An aspartate just short of the C-terminus gives this site its character: an acidic side chain set among hydrophobic residues, beside a surface studded with prolines. The target is a SnoaL-like domain-containing protein, and the binder is an antibody Fv.

Target sequence: MIDREALERLDDARLAAWDTHRIDAFVDLLADDFVLRDTTVGAPITTRAGAREYVEAWLTALPDMRIRRTSRLVDDDDGAVAAEVEFTGTHTGPMAVGSTQVPPTGRTVVGRGAYFARVKDGRFVELSIHPDLAGIMTQLDLMP

Starting design: VH: QVQLQESGPGLVKPSQTLSLTCSFSGFSLSTSGISVGWIRQPSGKGLEWLAYILRDDFKHYNPSLKSRLTISKDTSKNQVSLKITSVTAADTAVYFCARARIGIPDYWGQGTLVTVSS VL: DIQMTQSTSSLSASVGDRVTITCRASQRIINFLAWYQQKPGKAVKLLIYYADKLQSGVPSRFSGSGSGTDYTLTISSLQQEDFATYFCQQLASIPFTFGQGTKLEIK

Co-folded model of the target and the binder:
């Protein structure tokens, strides 16, 4: 069990690492036995190298990405956070989504998503990320 | 079947504006993921990407040439046009139009030669 | 800008030979690479996209491989109609630059 303020500070630090492009800071917040899932990635990520590659893929596609939380629910009894985010960026690098590979379009995107996180012993043990991929693909003019 | 055909002036004098038109058939620029654009090849040199235009009029230019390029479309006529201002001999090239599907130029025209000569 | 280098400008081979053409990027392009065939007086033809995917209608003797900065186009059994110039193009960063070309001459 973690007190609410400590849980909120860890989640704030994790989001700030994304917002400031501090990949090492993000990876350092993960427990040794963490599981990271993203609904746009086919398999769970369970290695620090894999987590680094995951962040790098997002920052490659949107090198100027900024991200902010728009809502949060906290369950300090279970060490859990659920939240919504908004992120912005300009698609100036290559983007790979599943089997679709998209060269840079130059378009600006405003993406939305949700995440669920669980903390144990001061580190993230679970992180489940749900980007609104259909919204991003629509803004890139890649939806029928 | 997808076809693209370039038309241009053949000869342009230095400092003038070069105007090119791409007429295409077998697809529509109103289709998601489709763009049409221009690539050129100076004599004895490699290919140089110039610009693409998408169905919502979003435009994408080679940064080194952006100040001199204007791309436009007429979706109802299946045409895309390119203008290059203040031409010099360095703009002498074969000009190709191409369709790109999800950013990849999968069909090209045969090209049209434009010579810039005083 | 990402520079694409095709180190061989001209290559001679006989019908039936296996031919490889190489292309090097000045930085990693994570498989955002296409190969094209150019013949005089004809429209340029896309052969390979995403480094190793064969374009519809292109004969299976053509294949692409590579990763990072080093990519190859292979023709497994050269045919008379394969006389052409071959270009690579990177699609990872604007401007989408091309290699200078490799002219394949059939003996």
């Amino acid at each position: 069990m973690i007190d609410r303020e400590a849980l909120e500070r860890l989640d704030d630090a994790r989001l700030a690492a994304w917002d400031t492009h501090r990949i090492d800071a993000f990876v350092d917040l993960l427990a040794d036995d963490f599981v990271l899932r993203d609904t746009t990635v086919g398999a769970p990520i369970t290695t620090r190298a894999g987590a680094r590659e995951y962040v790098e893929a997002w920052l490659t596609a949107l090198p100027d990405m900024r991200i902010r939380r728009t809502s949060r629910l906290v369950d300090d009894d279970d060490g859990a956070v659920a939240a919504e985010v908004e992120f912005t960026g300009t698609h100036t690098g290559p983007m790979a989504v599943g089997s679709t590979q998209v060269p840079p379009t130059g378009r600006t995107v405003v993406g939305r998503g949700a995440y669920f996180a669980r903390v144990k012993d001061g580190r993230f043990v679970e992180l489940s990320i749900h980007p609104d991929l259909a919204g991003i693909m629509t803004q890139l003019d890649l939806m029928p | 079947q997808v076809q693209l055909q370039e038309s241009g002036p053949g000869l342009v004098k230095p400092s003038q504006t070069l105007s090119l038109t791409c007429s295409f058939s077998g697809f529509s620029l109103s289709t998601s993921g489709i763009s049409v654009g221009w690539i050129r090849q100076p004599s004895g040199k490699g290919l140089e990407w110039l610009a693409y235009i998408l169905r919502d009029d979003f435009k994408h230019y080679n940064p080194s040439l952006k100040s001199r390029l204007t791309i436009s479309k007429d979706t109802s006529k299946n045409q895309v046009s390119l203008k290059i201002t203040s031409v010099t001999a360095a703009d002498t090239a074969v000009y190709f139009c191409a369709r790109a599907r999800i950013g990849i130029p999968d069909y090209w025209g045969q090209g049209t030669l434009v010579t810039v000569s005083s | 800008d990402i520079q694409m280098t095709q180190s061989t400008s001209s290559l001679s081979a006989s019908v039936g030979d296996r031919v490889t053409i190489t292309c090097r990027a000045s930085q990693r392009i994570i498989n955002f690479l296409a190969w094209y065939q150019q013949k005089p007086g004809k429209a340029v033809k896309l052969l390979i996209y995403y480094a190793d995917k064969l374009q519809s209608g292109v004969p299976s003797r053509f294949s692409g491989s590579g990763s990072g900065t080093d990519y190859t186009l292979t023709i497994s059994s050269l045919q008379q109609e394969d006389f052409a110039t071959y270009f690579c193009q990177q699609l990872a960063s604007i401007p989408f630059t091309f290699g200078q070309g490799t002219k394949l001459e059939i003996k």

Every structure here, and every verdict on a mutation, comes from computational prediction of the interface and not from measurement. Numbering runs sequentially along each chain, with no antibody scheme. Binder residues are labelled heavy or light, and the rest belong to the target.

At the start, the heavy chain meets that aspartate, D141, along with L142, M143 and the stretch from T105 to R107. The light chain covers P94 and Q101 through P104. Each candidate is built on the best design so far, called the reference, and compared with it.

The first candidate is heavy R55G, in CDR-H2, where the arginine lies against D141 and forms a salt bridge with it. Predicted binding is much weaker, and the antibody can no longer be placed with confidence. Glycine supplies neither charge nor bulk, so the lost salt bridge is the likely cause, perhaps compounded by the nearby negative charge of heavy D56.

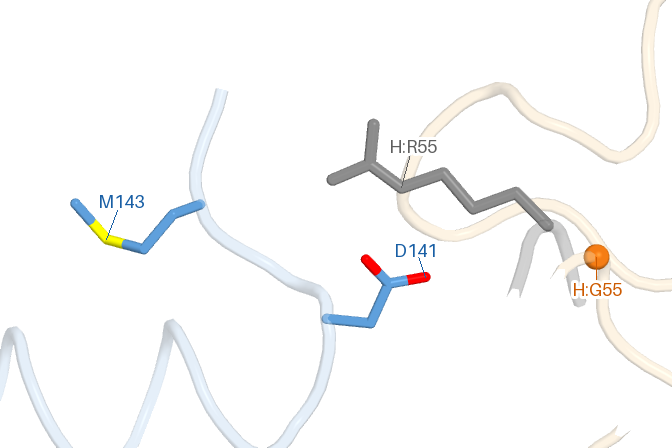
Heavy R55G beside D141 and M143, with the old side chain in gray, the new residue in orange and target residues in blue. In every panel, a dashed line is a polar contact in that particular model; the text goes by what most predictions agree on, which may be fewer bonds.

Heavy G103Q adds a side chain in CDR-H3, where the glycine only grazes target P103. Predicted binding is much stronger, and this becomes the reference. The glutamine rests on P103 and hydrogen-bonds to the backbone of P104, while light Y50 also reaches P103. Glutamine probably suits this loop because its methylenes can cover a proline ring while its amide finds exposed backbone.

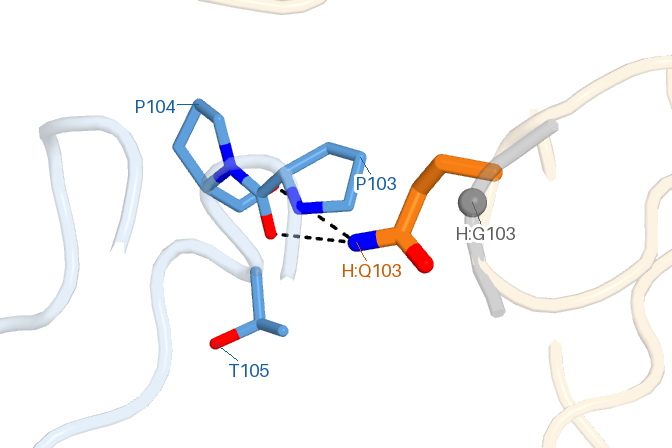
Heavy G103Q with target P103, P104 and T105.

In CDR-H2, heavy F58N replaces a phenylalanine that lies across G106 and R107. The result is far weaker predicted binding, with no dependable docked arrangement. A target glycine leaves its backbone open to a flat ring, and asparagine is probably too small and polar to cover it.

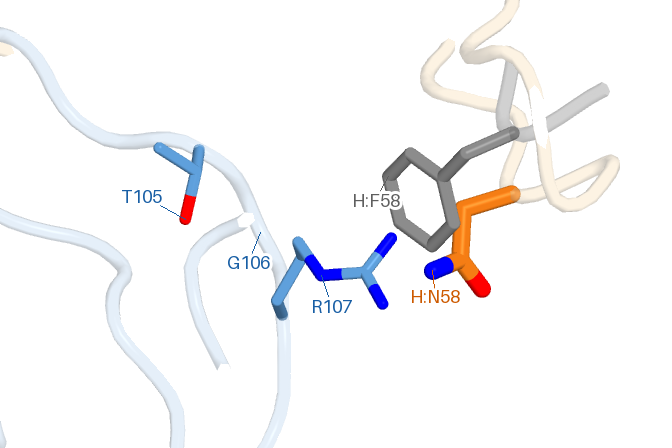
Heavy F58N with target T105, G106 and R107.

Heavy F58H offers a different ring in place of the one on G106 and R107. Predicted binding again falls sharply, and the complex is uncertain. A ring alone seems insufficient, which suggests that the larger, nonpolar face of phenylalanine matters.

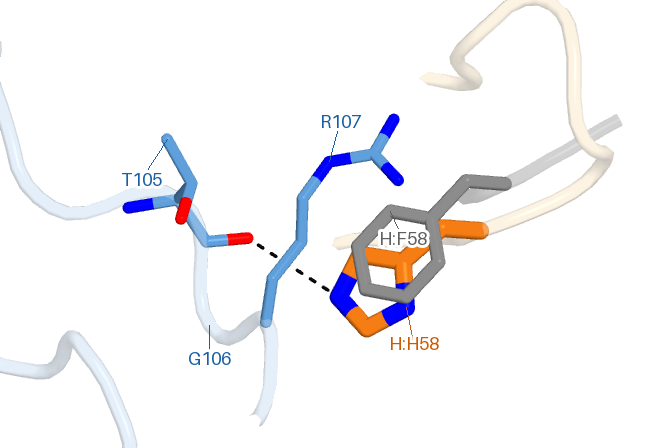
Heavy F58H near target T105 through R107.

The serine changed by heavy S32K, in CDR-H1, touches D141 and hydrogen-bonds to the backbone of M143. With lysine, binding is predicted to be much weaker, and no reliable placement emerges. A positive charge near an aspartate sounds attractive, but the long side chain may not fit where serine tucks against the target's tail.

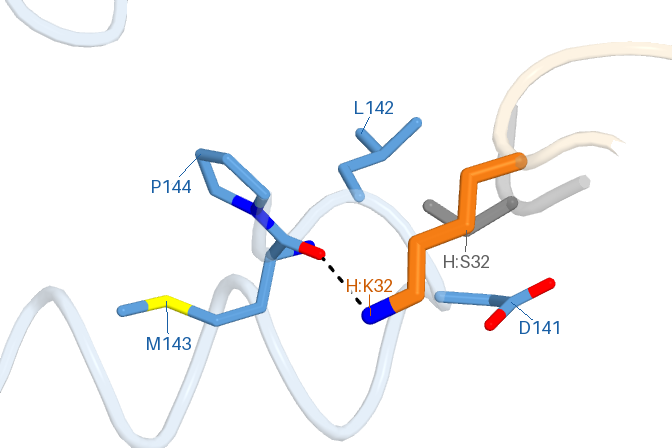
Heavy S32K with target D141 through P144.

The next candidate combines heavy F58E with light L91Y and light S93P, both in CDR-L3. The phenylalanine covers G106 and R107, the leucine sits on P103, and the serine just brushes P104. Predicted binding is far weaker, leaving no trustworthy structure to inspect. Losing the phenylalanine could be enough, given the earlier results, but the three effects cannot be separated.

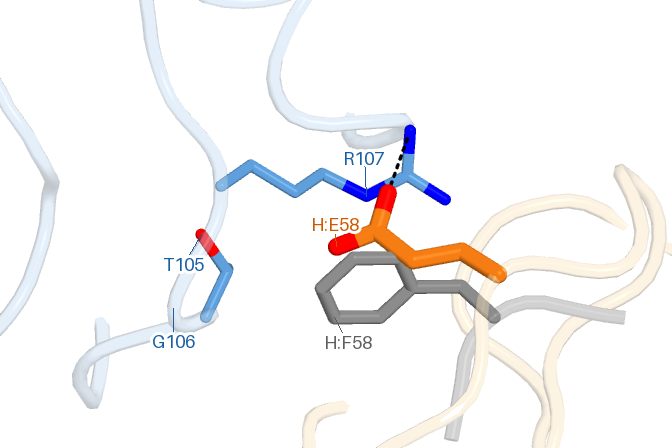
Heavy F58E with target T105, G106 and R107.

Light A92G removes a CDR-L3 methyl group that rests on P94. This makes predicted binding much weaker, and the antibody's position is unresolved. The cost may come from the lost contact, or from glycine loosening the loop.

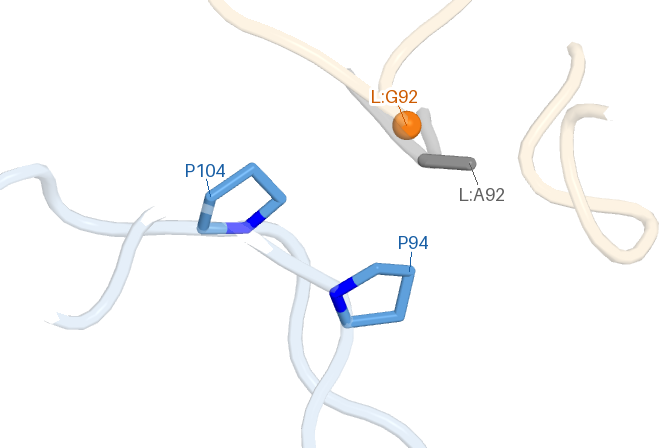
Light A92G with target P94 and P104.

Heavy I102W enlarges a CDR-H3 residue that leans on L142 in the reference. Predicted binding comes out far weaker. The tryptophan touches V102 and M137 as well as L142, so the contacts do not explain the loss. Its rigid bulk may be hard to accommodate.

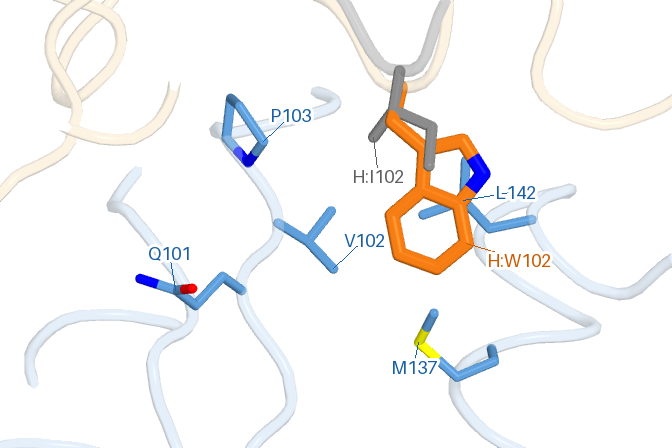
Heavy I102W among target V102, M137 and L142.

Heavy H60L changes a CDR-H2 histidine that touches T105 and hydrogen-bonds to its backbone. Predicted binding is stronger, so the leucine is carried forward. It keeps the T105 contact without the hydrogen bond, and others appear: heavy I102 with V102, heavy Q103 with T105, and light I94 with P104. Leucine may let the surrounding loops settle closer to the target.

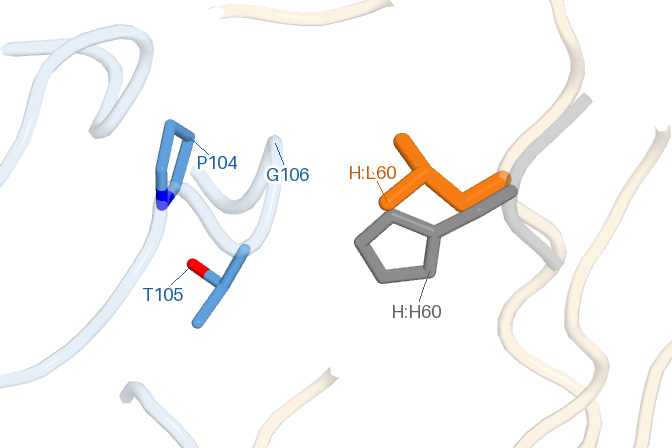
Heavy H60L with target P104, T105 and G106.

Heavy F58H, heavy Q103M and light I30F come as a set. In the reference, the phenylalanine covers G106 and R107, the glutamine hydrogen-bonds to the backbones of P103 and P104, and the CDR-L1 isoleucine touches P94. Together they give weaker predicted binding. The histidine keeps R107 and bonds to the T105 backbone but leaves G106, while the new light-chain ring touches P94 and target T60. Methionine lies on P103 and T105 without glutamine's hydrogen bonds. That is a plausible cost, though no single mutation can be blamed.

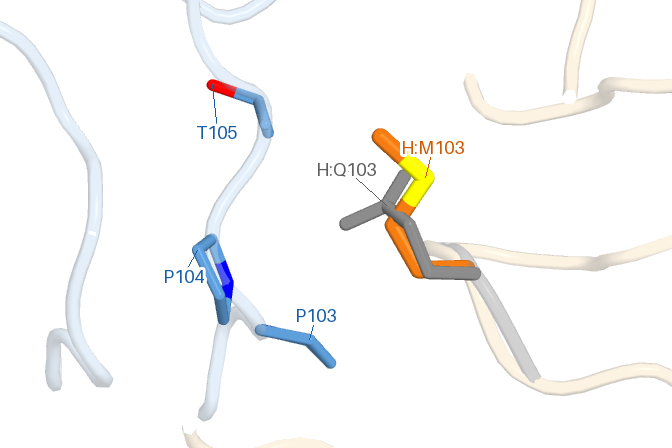
Heavy Q103M with target P103, P104 and T105.

Light I30V trims one carbon from the isoleucine touching P94. Binding is predicted to be weaker. Valine makes no consistent contact with the target, so it is probably just too short to reach the proline.

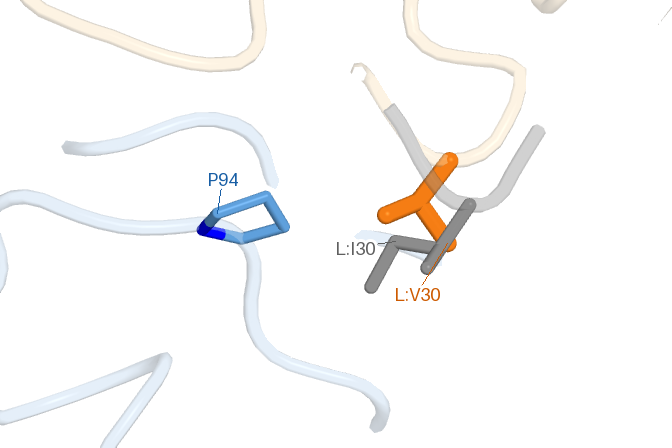
Light I30V beside target P94.

Light F96Y adds a hydroxyl to the CDR-L3 ring that sits against P104. Predicted binding weakens. The tyrosine hydrogen-bonds to the P104 backbone, but heavy Q103 loses both of its backbone bonds and heavy L60 slips off T105. The hydroxyl seems to compete with the glutamine for the same stretch of backbone.

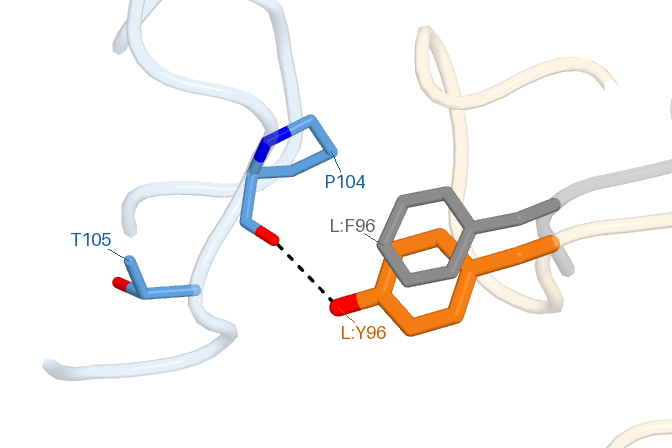
Light F96Y with target P104 and T105.

Another candidate brings together heavy G33K, heavy L54A and light F32L. The CDR-H1 glycine shares a backbone hydrogen bond with D141, the CDR-H2 leucine skims R107, and the CDR-L1 phenylalanine spans P94 and Q101 through P103. Predicted binding is stronger, and all three join the reference. The lysine keeps the backbone bond and adds contact with L142, the alanine stays at the fringe, and the light-chain leucine retains all its predecessor's partners except V102. Heavy I102 gains P103, heavy Q103 packs against P104 and light I30 reaches Q101, although some contacts go, including the hydrogen bond from light Y50 to Q101. A closer fit around the prolines and L142 may explain the gain, which belongs to the trio as a whole.

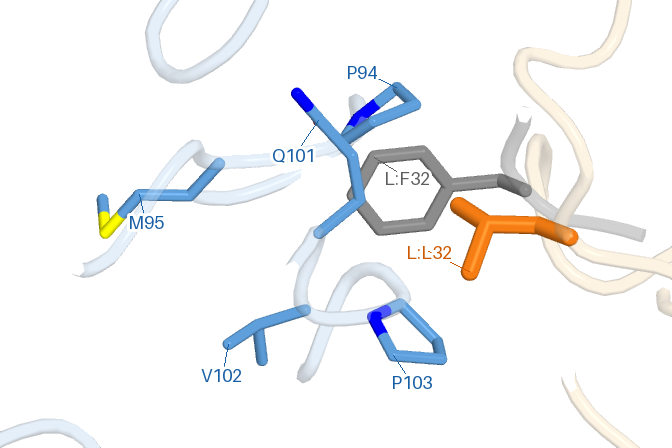
Light F32L with target P94, Q101, V102 and P103.

Heavy K33F, R55Y and F58P alter the lysine on D141 and L142, the arginine paired with D141, and the ring over G106 and R107. Much weaker predicted binding follows. The new phenylalanine spreads over D141 through P144, but the tyrosine has no lasting contact and the proline touches only R107. Losing the salt bridge and the ring on G106 probably outweighs the added packing, though neither is isolated here.

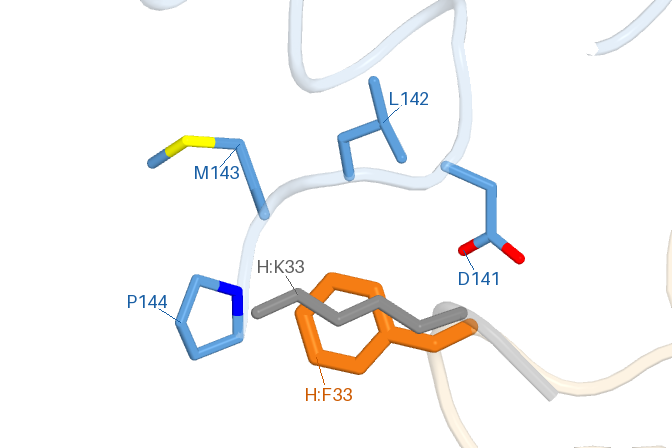
Heavy K33F with target D141, L142, M143 and P144.

Light P95S swaps a CDR-L3 proline that has no regular contact with the target. Predicted binding is essentially unchanged, and the reference stays. The serine also remains clear of the target, which likely explains the tolerance, although neighbouring light I94 picks up target T92.

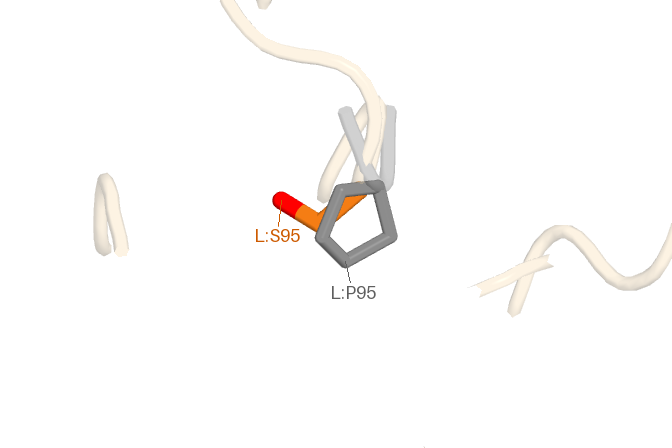
Light P95S, with no target residue near enough to draw.

The best design overall carries heavy G33K, L54A, H60L and G103Q, plus light F32L. Its predicted binding is much stronger than that of the start, and its interface is modelled with confidence.

Final design: VH: QVQLQESGPGLVKPSQTLSLTCSFSGFSLSTSKISVGWIRQPSGKGLEWLAYIARDDFKLYNPSLKSRLTISKDTSKNQVSLKITSVTAADTAVYFCARARIQIPDYWGQGTLVTVSS VL: DIQMTQSTSSLSASVGDRVTITCRASQRIINLLAWYQQKPGKAVKLLIYYADKLQSGVPSRFSGSGSGTDYTLTISSLQQEDFATYFCQQLASIPFTFGQGTKLEIK

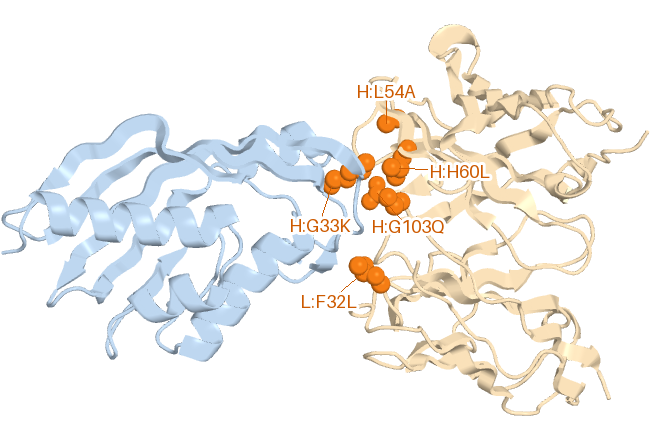
The final complex, with the target in pale blue, the binder in pale orange and side chains that differ from the start as orange spheres.

For this target, the predictions favor a matched pair of charges, heavy R55 against D141 and heavy D56 against R107, although the second is never varied. Beside them, they favor phenylalanine at heavy 58 over G106 and R107. Along the target's tail, serine is preferred to lysine at heavy 32 and isoleucine to tryptophan at heavy 102, while lysine at heavy 33 fits against L142 as part of a combined change.

On the proline-rich surface, they favor glutamine at heavy 103 to bond with the backbone, surrounded by mostly nonpolar side chains: light I30 and L32 on P94, light Y50 and L91 on P103, and light I94 and F96 on P104. Leucine at heavy 60 and alanine at light 92 are also preferred, though neither is a main contact in the final model. The things to avoid are removing the salt bridge to D141, putting a polar residue at heavy 58, shortening light 30 or 92, adding bulk at heavy 32 or 102, and placing a hydroxyl where it can compete with the glutamine.